Nanobody design against a HicB-like antitoxin

The target is HicB-like antitoxin of toxin-antitoxin system domain-containing protein, possibly a single domain of it: MMFDIILEKEEDGYWSVHCPALKGCHSQGSSKEEAIENMKEAIELYLEVAHEKAMTLTNSQSGLSLVTIAV

The starting nanobody, numbered sequentially along the chain, is: QVQLQESGGGLVQPGGSLRLSCSASGSTSSILIMGWYRQALGKQRELVANIILDRKIKYIDSVKGRFTISRDNAKNMVYLQMNSLKPEDTAVYFCNALVLGSSNEGNKVLYWGQGTQVTVSS

Predicted structure:
Amino acid sequence: MMFDIILEKEEDGYWSVHCPALKGCHSQGSSKEEAIENMKEAIELYLEVAHEKAMTLTNSQSGLSLVTIAV
Amino acid sequence: QVQLQESGGGLVQPGGSLRLSCSASGSTSSILIMGWYRQALGKQRELVANIILDRKIKYIDSVKGRFTISRDNAKNMVYLQMNSLKPEDTAVYFCNALVLGSSNEGNKVLYWGQGTQVTVSS
Repeated sequence: MMFDIILEKEEDGYWSVHCPALKGCHSQGSSKEEAIENMKEAIELYLEVAHEKAMTLTNSQSGLSLVTIAV
Repeated sequence: QVQLQESGGGLVQPGGSLRLSCSASGSTSSILIMGWYRQALGKQRELVANIILDRKIKYIDSVKGRFTISRDNAKNMVYLQMNSLKPEDTAVYFCNALVLGSSNEGNKVLYWGQGTQVTVSS
């Protein structure tokens, strides 16, 4: 699975990053390379939280099913 | 902003133990995940263990049964107890935290500590 990310060099020289497909997913780094590596982990952790929240929702309400697919 | 500080690294012989600590300070109102990653010389940074939403714990296979992650939410601390250490555990260990901003639609930002060196050598 591939994600587009948007990088911006800030006034203090650090890099900020966000992933437009994942609302609110942000990371940063002291170099462009570091910021990209940090964003990879940020995306993974963002999705772990989303999965756990989906588990909670489907366990708390009847009529809901959680299905995980690979794309 | 969140600041993370690791401590407890050092030099230890194979079979030995170390306990790493990581403190989180600053805007720590909602930490969703705290965890440990490591990076050996010349290798990519890899997950070691994390705690997700204070209920799901994950470990990589190579540390299962030897390492234990725990968290003290009142102090915003995360710990990694490392037992039966092996030379392949030698790395810089980094604490991280995924932190939710102040609103329901707020940003989820991943913060990293500076790292602490663990060296396992005879």

All structures and binding effects described here are computed, and none has been measured.

Candidate 1. Tyr111→Glu reduces predicted binding relative to the starting design. Both residues at this CDR3 position only graze the target's Gln28, but the nanobody's Leu110 loses its backbone hydrogen bond to Gln28, and Trp112 no longer rests against target Asn38. Replacing an aromatic ring with a charged group may unsettle the neighbors on either side. The starting design remains the incumbent.

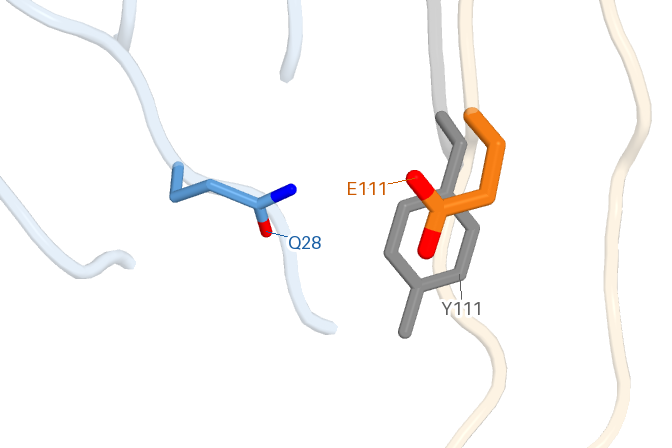
Tyr111→Glu beside target Gln28, with the old side chain gray, the new one orange and target residues blue. Only one of the repeated predictions is pictured each time, with dashes for its possible hydrogen bonds; the text goes by what most predictions agree on, which may be fewer bonds.

Candidate 2. Leu53→Ile + Arg55→Ser + Tyr111→Phe is predicted to destabilize the complex greatly. In the incumbent's CDR2, Leu53 lies against target Val49 and Glu52, while Arg55 forms a salt bridge with Glu52 and a hydrogen bond to Thr56. Serine cannot keep that salt bridge, and isoleucine branches closer to the backbone than leucine. The candidate cannot be placed reliably on the target, however, and no single substitution can be blamed.

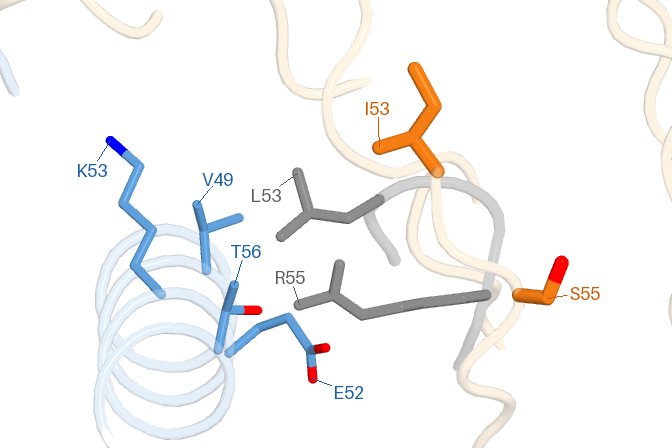
Leu53→Ile and Arg55→Ser with target Val49, Glu52, Lys53 and Thr56.

Candidate 3. With Asn96→Met, predicted binding is reduced. Asn96, at the base of CDR3, makes only marginal contact with target Leu45. A longer, nonpolar side chain might seem a good partner for leucine, but the modelled arrangement becomes uncertain, and the contacts offer no explanation. Asn96 stays.

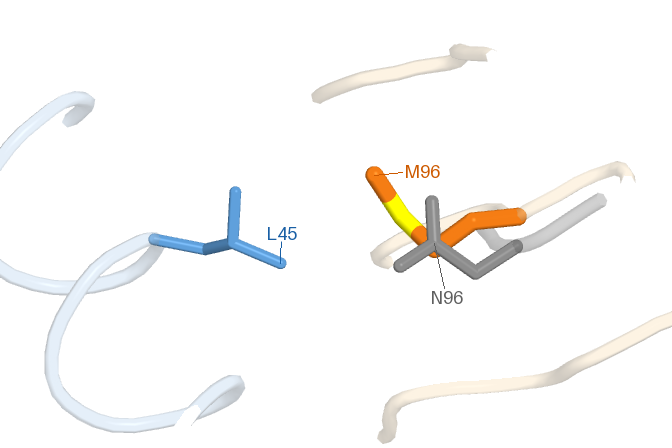
Asn96→Met near target Leu45.

Candidate 4. Lys108→Asn is predicted to destabilize the complex. Asparagine preserves this CDR3 position's backbone hydrogen bonds with target Gly24 and His26, along with its contact with Tyr46. The nanobody's Asn107 gains a contact with Gly24, while Leu110 loses its backbone hydrogen bond to target Gln28. That bond is also lost in candidate 1 and may contribute to both results. The incumbent stands.

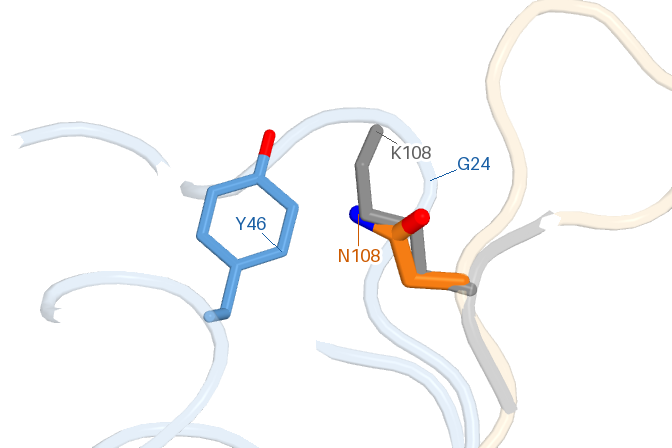
Lys108→Asn with target Gly24 and Tyr46.

Candidate 5. Arg55→Val + Leu98→Phe + Asn107→Glu improves predicted binding. In CDR3, Leu98 reaches only target Leu45, whereas Phe98 spreads across Ala42, Leu45, Tyr46 and Val49, a largely nonpolar helix face well suited to an aromatic ring. Val55 gives up the salt bridge to target Glu52 and the hydrogen bond to Thr56. Glu107 loses the hydrogen bond to target His26 and merely brushes it and Gly24.

The rest of the interface adjusts. The nanobody's Tyr37 gains a hydrogen bond to target Glu41, Ile52 reaches target Val49, and Leu100 meets target Gly24. Arg45 loses its salt bridge to Glu41, and Lys108 its backbone bonds with Gly24 and His26. Broader nonpolar packing plausibly outweighs the polar losses, though this candidate cannot apportion the credit. All three substitutions pass into the new incumbent.

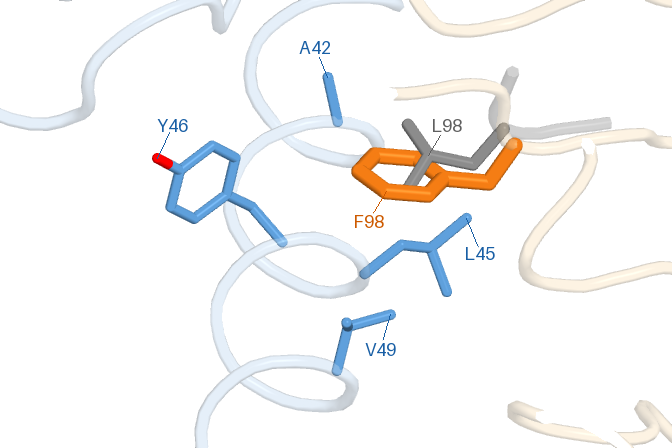
Leu98→Phe with target Ala42, Leu45, Tyr46 and Val49.

Candidate 6. Leu110→Ile is predicted to stabilize the complex. In the incumbent, this CDR3 leucine contacts target Asn38, Glu41 and Ala42; isoleucine keeps all three and adds Leu45. The nanobody's Val109 also gains a contact with target Cys25, and Trp112 with Glu41. The two side chains are isomers, so shape is the likely cause: branching near the backbone favors an extended chain and may seat this stretch better between the target's strand and helix. This candidate becomes the incumbent.

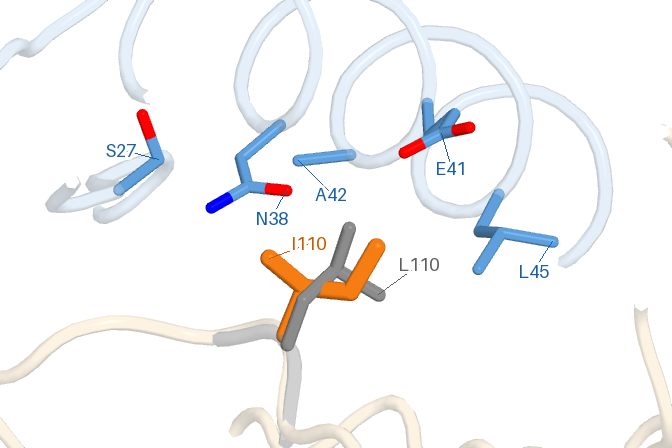
Leu110→Ile with target Ser27, Asn38, Glu41, Ala42 and Leu45.

Candidate 7. Leu32→Val + Phe98→Leu + Lys108→Leu sharply reduces predicted binding. The incumbent's Leu32, in CDR1, touches target Val49, Phe98 covers Leu45, Tyr46 and Val49, and Lys108 now lies along Ser27 and Gln28. The candidate shrinks two side chains that meet Val49 and puts a nonpolar one beside polar strand residues. Any of these could matter, and no dependable model of the complex emerges to separate them. None is kept.

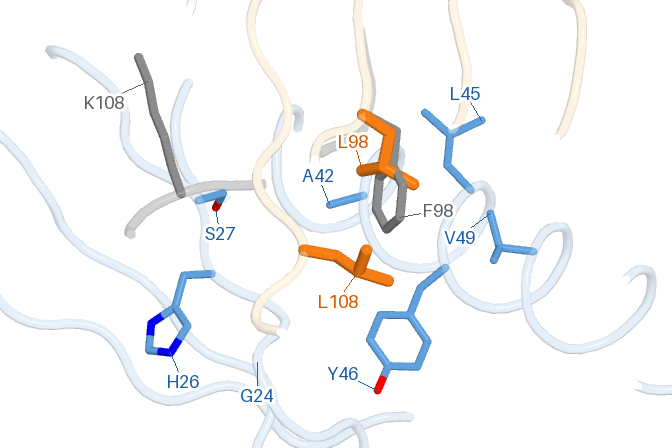
Lys108→Leu and Phe98→Leu laid onto the incumbent's pose, with target His26, Ser27, Leu45, Tyr46 and Val49 among the residues drawn.

Candidate 8. Val109→His causes a large drop in predicted binding. Val109 sits against target Cys25 and pairs its backbone with His26, much as neighboring strands do in a sheet. Valine favors that extended conformation, and the larger, polar histidine may disturb either the fit or the pairing. This is an inference from the incumbent, which is retained, because the candidate's position on the target is unresolved.

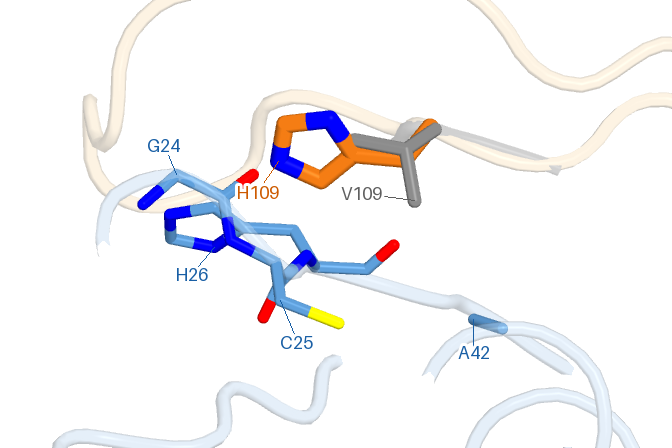
Val109→His laid onto the incumbent's pose, with target Gly24, Cys25, His26 and Ala42.

Candidate 9. Phe98→Gln is predicted to destabilize the complex severely, leaving no trustworthy binding geometry. A flexible amide replaces the ring that covers target Leu45, Tyr46 and Val49, and probably makes a poor partner for that nonpolar surface. Since nothing else changes, the result shows that the incumbent depends on position 98.

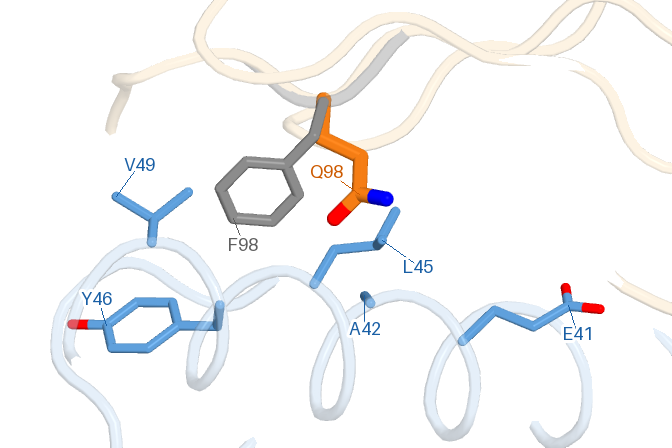
Phe98→Gln laid onto the incumbent's pose, with target Glu41, Ala42, Leu45, Tyr46 and Val49.

Candidate 10. For Val55→Asp + Phe98→Leu + Glu107→Gly, predicted binding is greatly reduced, and the placement is again unreliable. Val55 only skims target Glu52, but aspartate would bring a like charge near it. Leucine removes the ring from target Leu45, Tyr46 and Val49, and glycine may loosen CDR3 near Gly24 and His26. Leu98 is compatible with the starting complex, so its return need not explain the whole loss. The incumbent is unchanged.

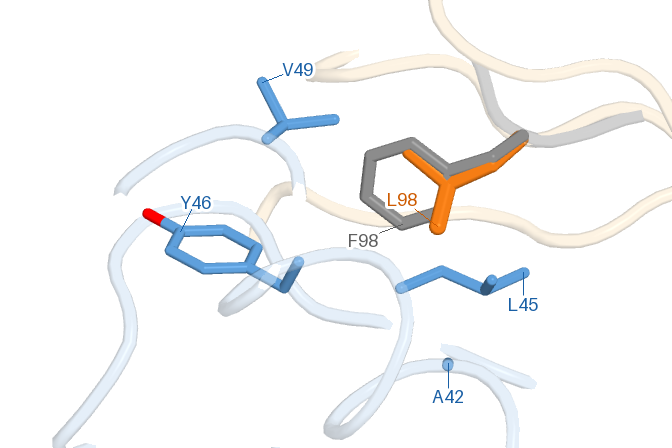
Phe98→Leu laid onto the incumbent's pose, with target Ala42, Leu45, Tyr46 and Val49.

Candidate 11. Leu53→Tyr + Lys108→His + Val109→Ile strongly destabilizes the predicted complex. Rings replace the side chains that meet target Val49 and Glu52 at position 53 and Ser27 and Gln28 at position 108, while the residue against Cys25 grows by one carbon. Crowding is possible, but without a credible model it cannot be located, and Ile109 cannot be judged separately. All three are discarded.

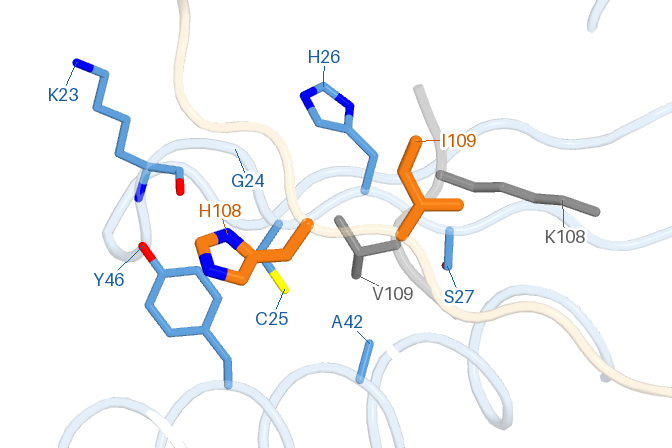
Lys108→His and Val109→Ile laid onto the incumbent's pose, with target Cys25, His26, Ser27 and Tyr46 among the residues drawn.

Candidate 12. Ile33→Gly leaves predicted binding far below the incumbent's, with no well-defined complex. Ile33, in CDR1, contacts target Leu45 and Val49, sharing that surface with Phe98. Glycine removes the side chain entirely, which probably opens a gap in the nonpolar contact and may also make the loop more mobile.

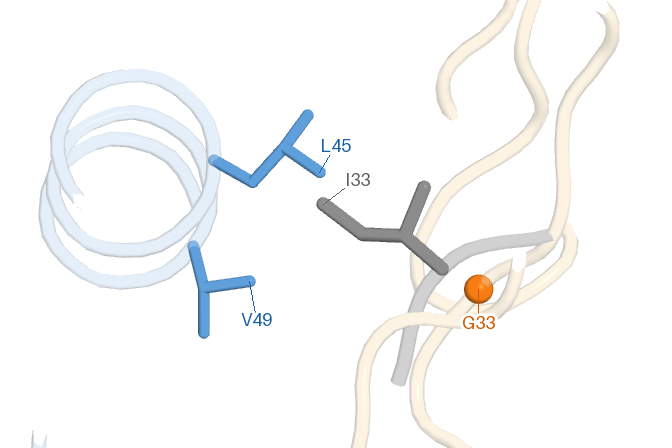
Ile33→Gly laid onto the incumbent's pose, with target Leu45 and Val49.

Candidate 13. Leu53→Met + Phe98→Tyr + Gly106→Met is predicted to destabilize the complex by a wide margin. Methionine is a more flexible partner than leucine for target Val49 and Glu52. Tyrosine keeps the ring at position 98 but brings a hydroxyl toward the Leu45, Tyr46 and Val49 patch. Gly106, which just reaches target His26, may permit a CDR3 turn that methionine resists. The candidate's contacts are too uncertain to distinguish these possibilities, and the incumbent stays.

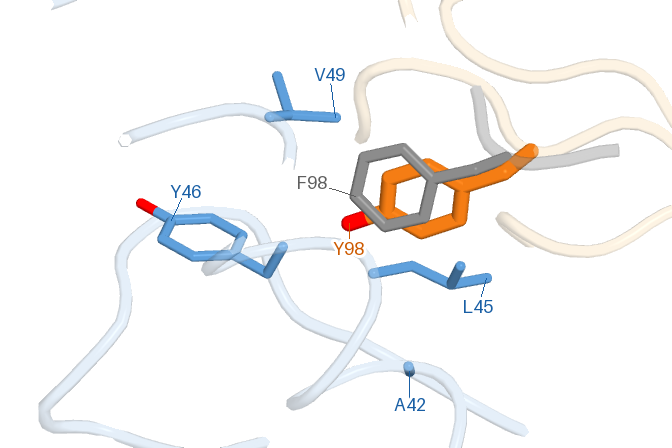
Phe98→Tyr with target Ala42, Leu45, Tyr46 and Val49.

Candidate 14. With Phe98→Met, predicted binding falls steeply, and no convincing bound arrangement is found. Methionine is nonpolar, yet it does not stand in for phenylalanine against target Leu45, Tyr46 and Val49. Taken with Gln98, this suggests that the site needs a broad, rigid ring as well as hydrophobicity. Phe98 is kept.

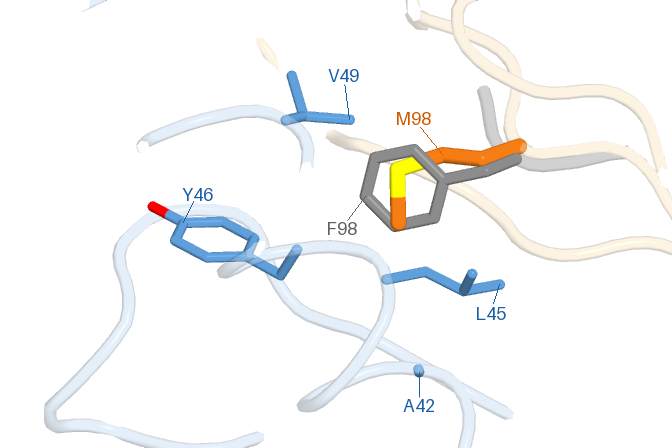
Phe98→Met with target Ala42, Leu45, Tyr46 and Val49.

Candidate 15. Ile52→Val greatly reduces predicted binding. Ile52, in CDR2, spans target Glu48, Val49 and Glu52, and valine is only one carbon smaller. The extra reach may be needed to fill this space, but the candidate has no reliable placement, and the incumbent's contacts do not fully explain so large an effect.

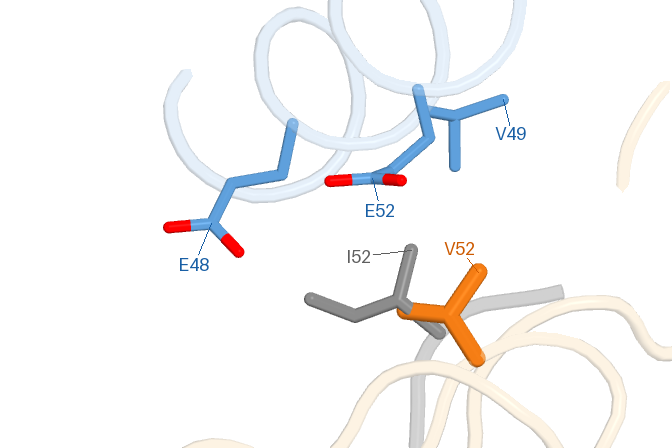
Ile52→Val laid onto the incumbent's pose, with target Glu48, Val49 and Glu52.

Candidate 16. Ile52→His + Val109→Tyr + Ile110→Gly is predicted to be highly destabilizing, and the model does not settle on a clear complex. Histidine puts a polar ring against target Glu48, Val49 and Glu52, tyrosine adds bulk at Cys25, and glycine removes the side chain that meets Asn38, Glu41, Ala42 and Leu45. The effects cannot be separated, although single substitutions already show positions 52 and 109 to be sensitive. The incumbent is retained.

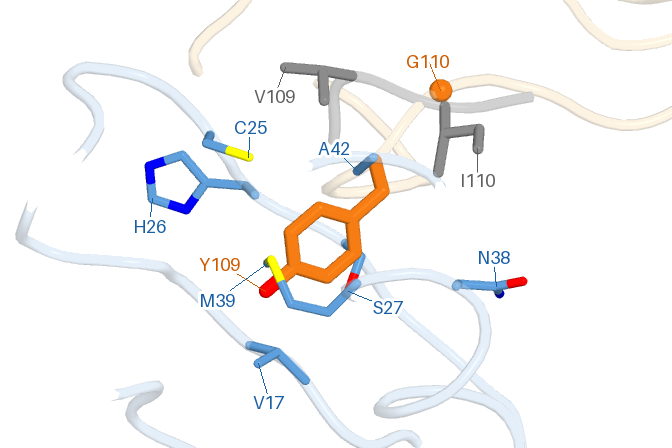
Val109→Tyr and Ile110→Gly laid onto the incumbent's pose, with target Cys25, His26, Ser27, Asn38 and Ala42 among the residues drawn.

Candidate 17. Under Glu107→Asp, predicted binding is reduced. The side chain keeps its charge and shortens by one carbon, and both versions make only glancing contact with target Gly24 and His26. No other contact changes, so the interface does not account for the result. Glu107 stays.

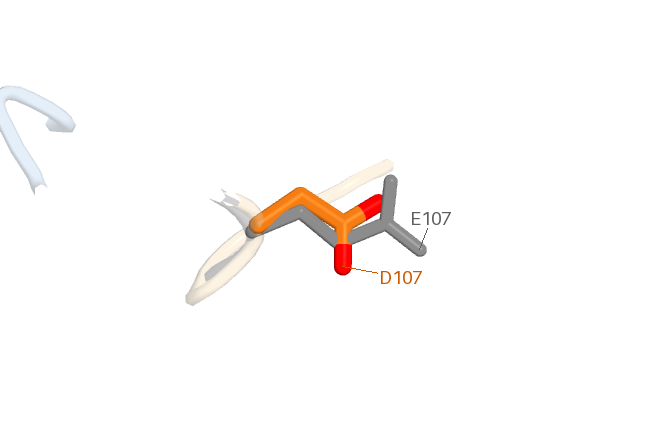
Glu107→Asp, with no target residue close enough to be drawn.

Candidate 18. Glu107→Gln is predicted to destabilize the complex. Glutamine keeps the length, drops the charge and touches target Gly24 and His26 just as lightly, while the nanobody's Ile110 loses contact with target Asn38. Neither charge nor length alone reproduces glutamate's result, and its advantage may be indirect, through the shape of CDR3. The incumbent holds.

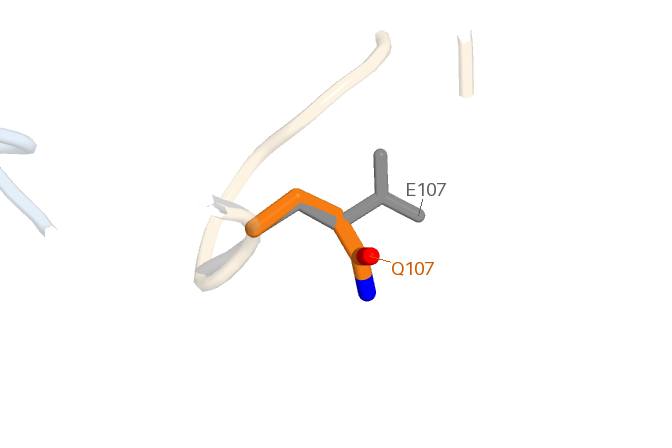
Glu107→Gln, with no target residue near enough to be shown.

The best design is candidate 6, which carries Arg55→Val + Leu98→Phe + Asn107→Glu + Leu110→Ile. Its predicted binding is greatly improved over the start, and its modelled interface is moderately confident.

Its sequence is: QVQLQESGGGLVQPGGSLRLSCSASGSTSSILIMGWYRQALGKQRELVANIILDVKIKYIDSVKGRFTISRDNAKNMVYLQMNSLKPEDTAVYFCNAFVLGSSNEGEKVIYWGQGTQVTVSS

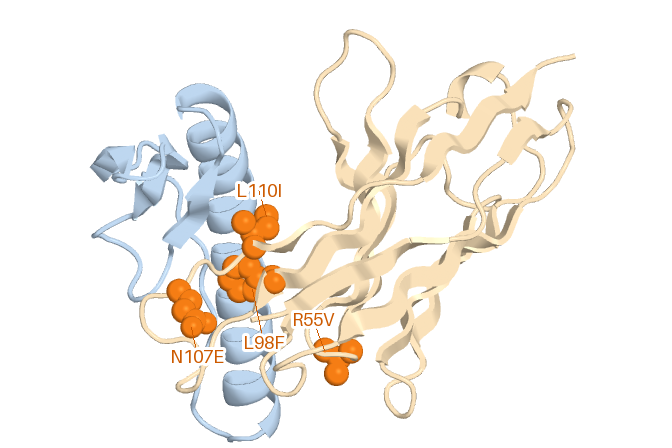
The final complex, with the target pale blue, the nanobody pale orange and the side chains that differ from the start as orange spheres.

The predictions favor a binder that closely covers the target's helix face at Ala42, Leu45, Tyr46 and Val49. Phenylalanine at nanobody position 98 is central, flanked by Ile33, Ile52 and Ile110, with Leu32, Leu53 and Leu100 extending the nonpolar surface. Along the target's Cys25 to Gln28, they favor a compact valine at 109 whose backbone pairs with His26, and lysine at 108. Glutamate is preferred to aspartate or glutamine at 107, despite its slight contact.

Polar partners line the edges of the modelled interface. The nanobody's Lys56 and Lys58 form salt bridges with target Glu52 and Glu48. Framework Arg45 has regained its salt bridge with Glu41, and both it and Trp112 hydrogen-bond to Asn38, while Tyr37 rests on Glu41. These residues were never varied, so their importance is inferred from the model alone. The Arg55 salt bridge can be given up, at least alongside the other substitutions of candidate 5.

The predictions argue against shrinking Ile33 or Ile52, replacing Phe98 with a flexible side chain, whether polar or not, and putting a bulky polar ring at 109. They also disfavor Met96, Asn108 and Glu111, each tested in the starting design. Shape appears to matter as much as chemical class on this target, so even conservative substitutions are best assessed one at a time.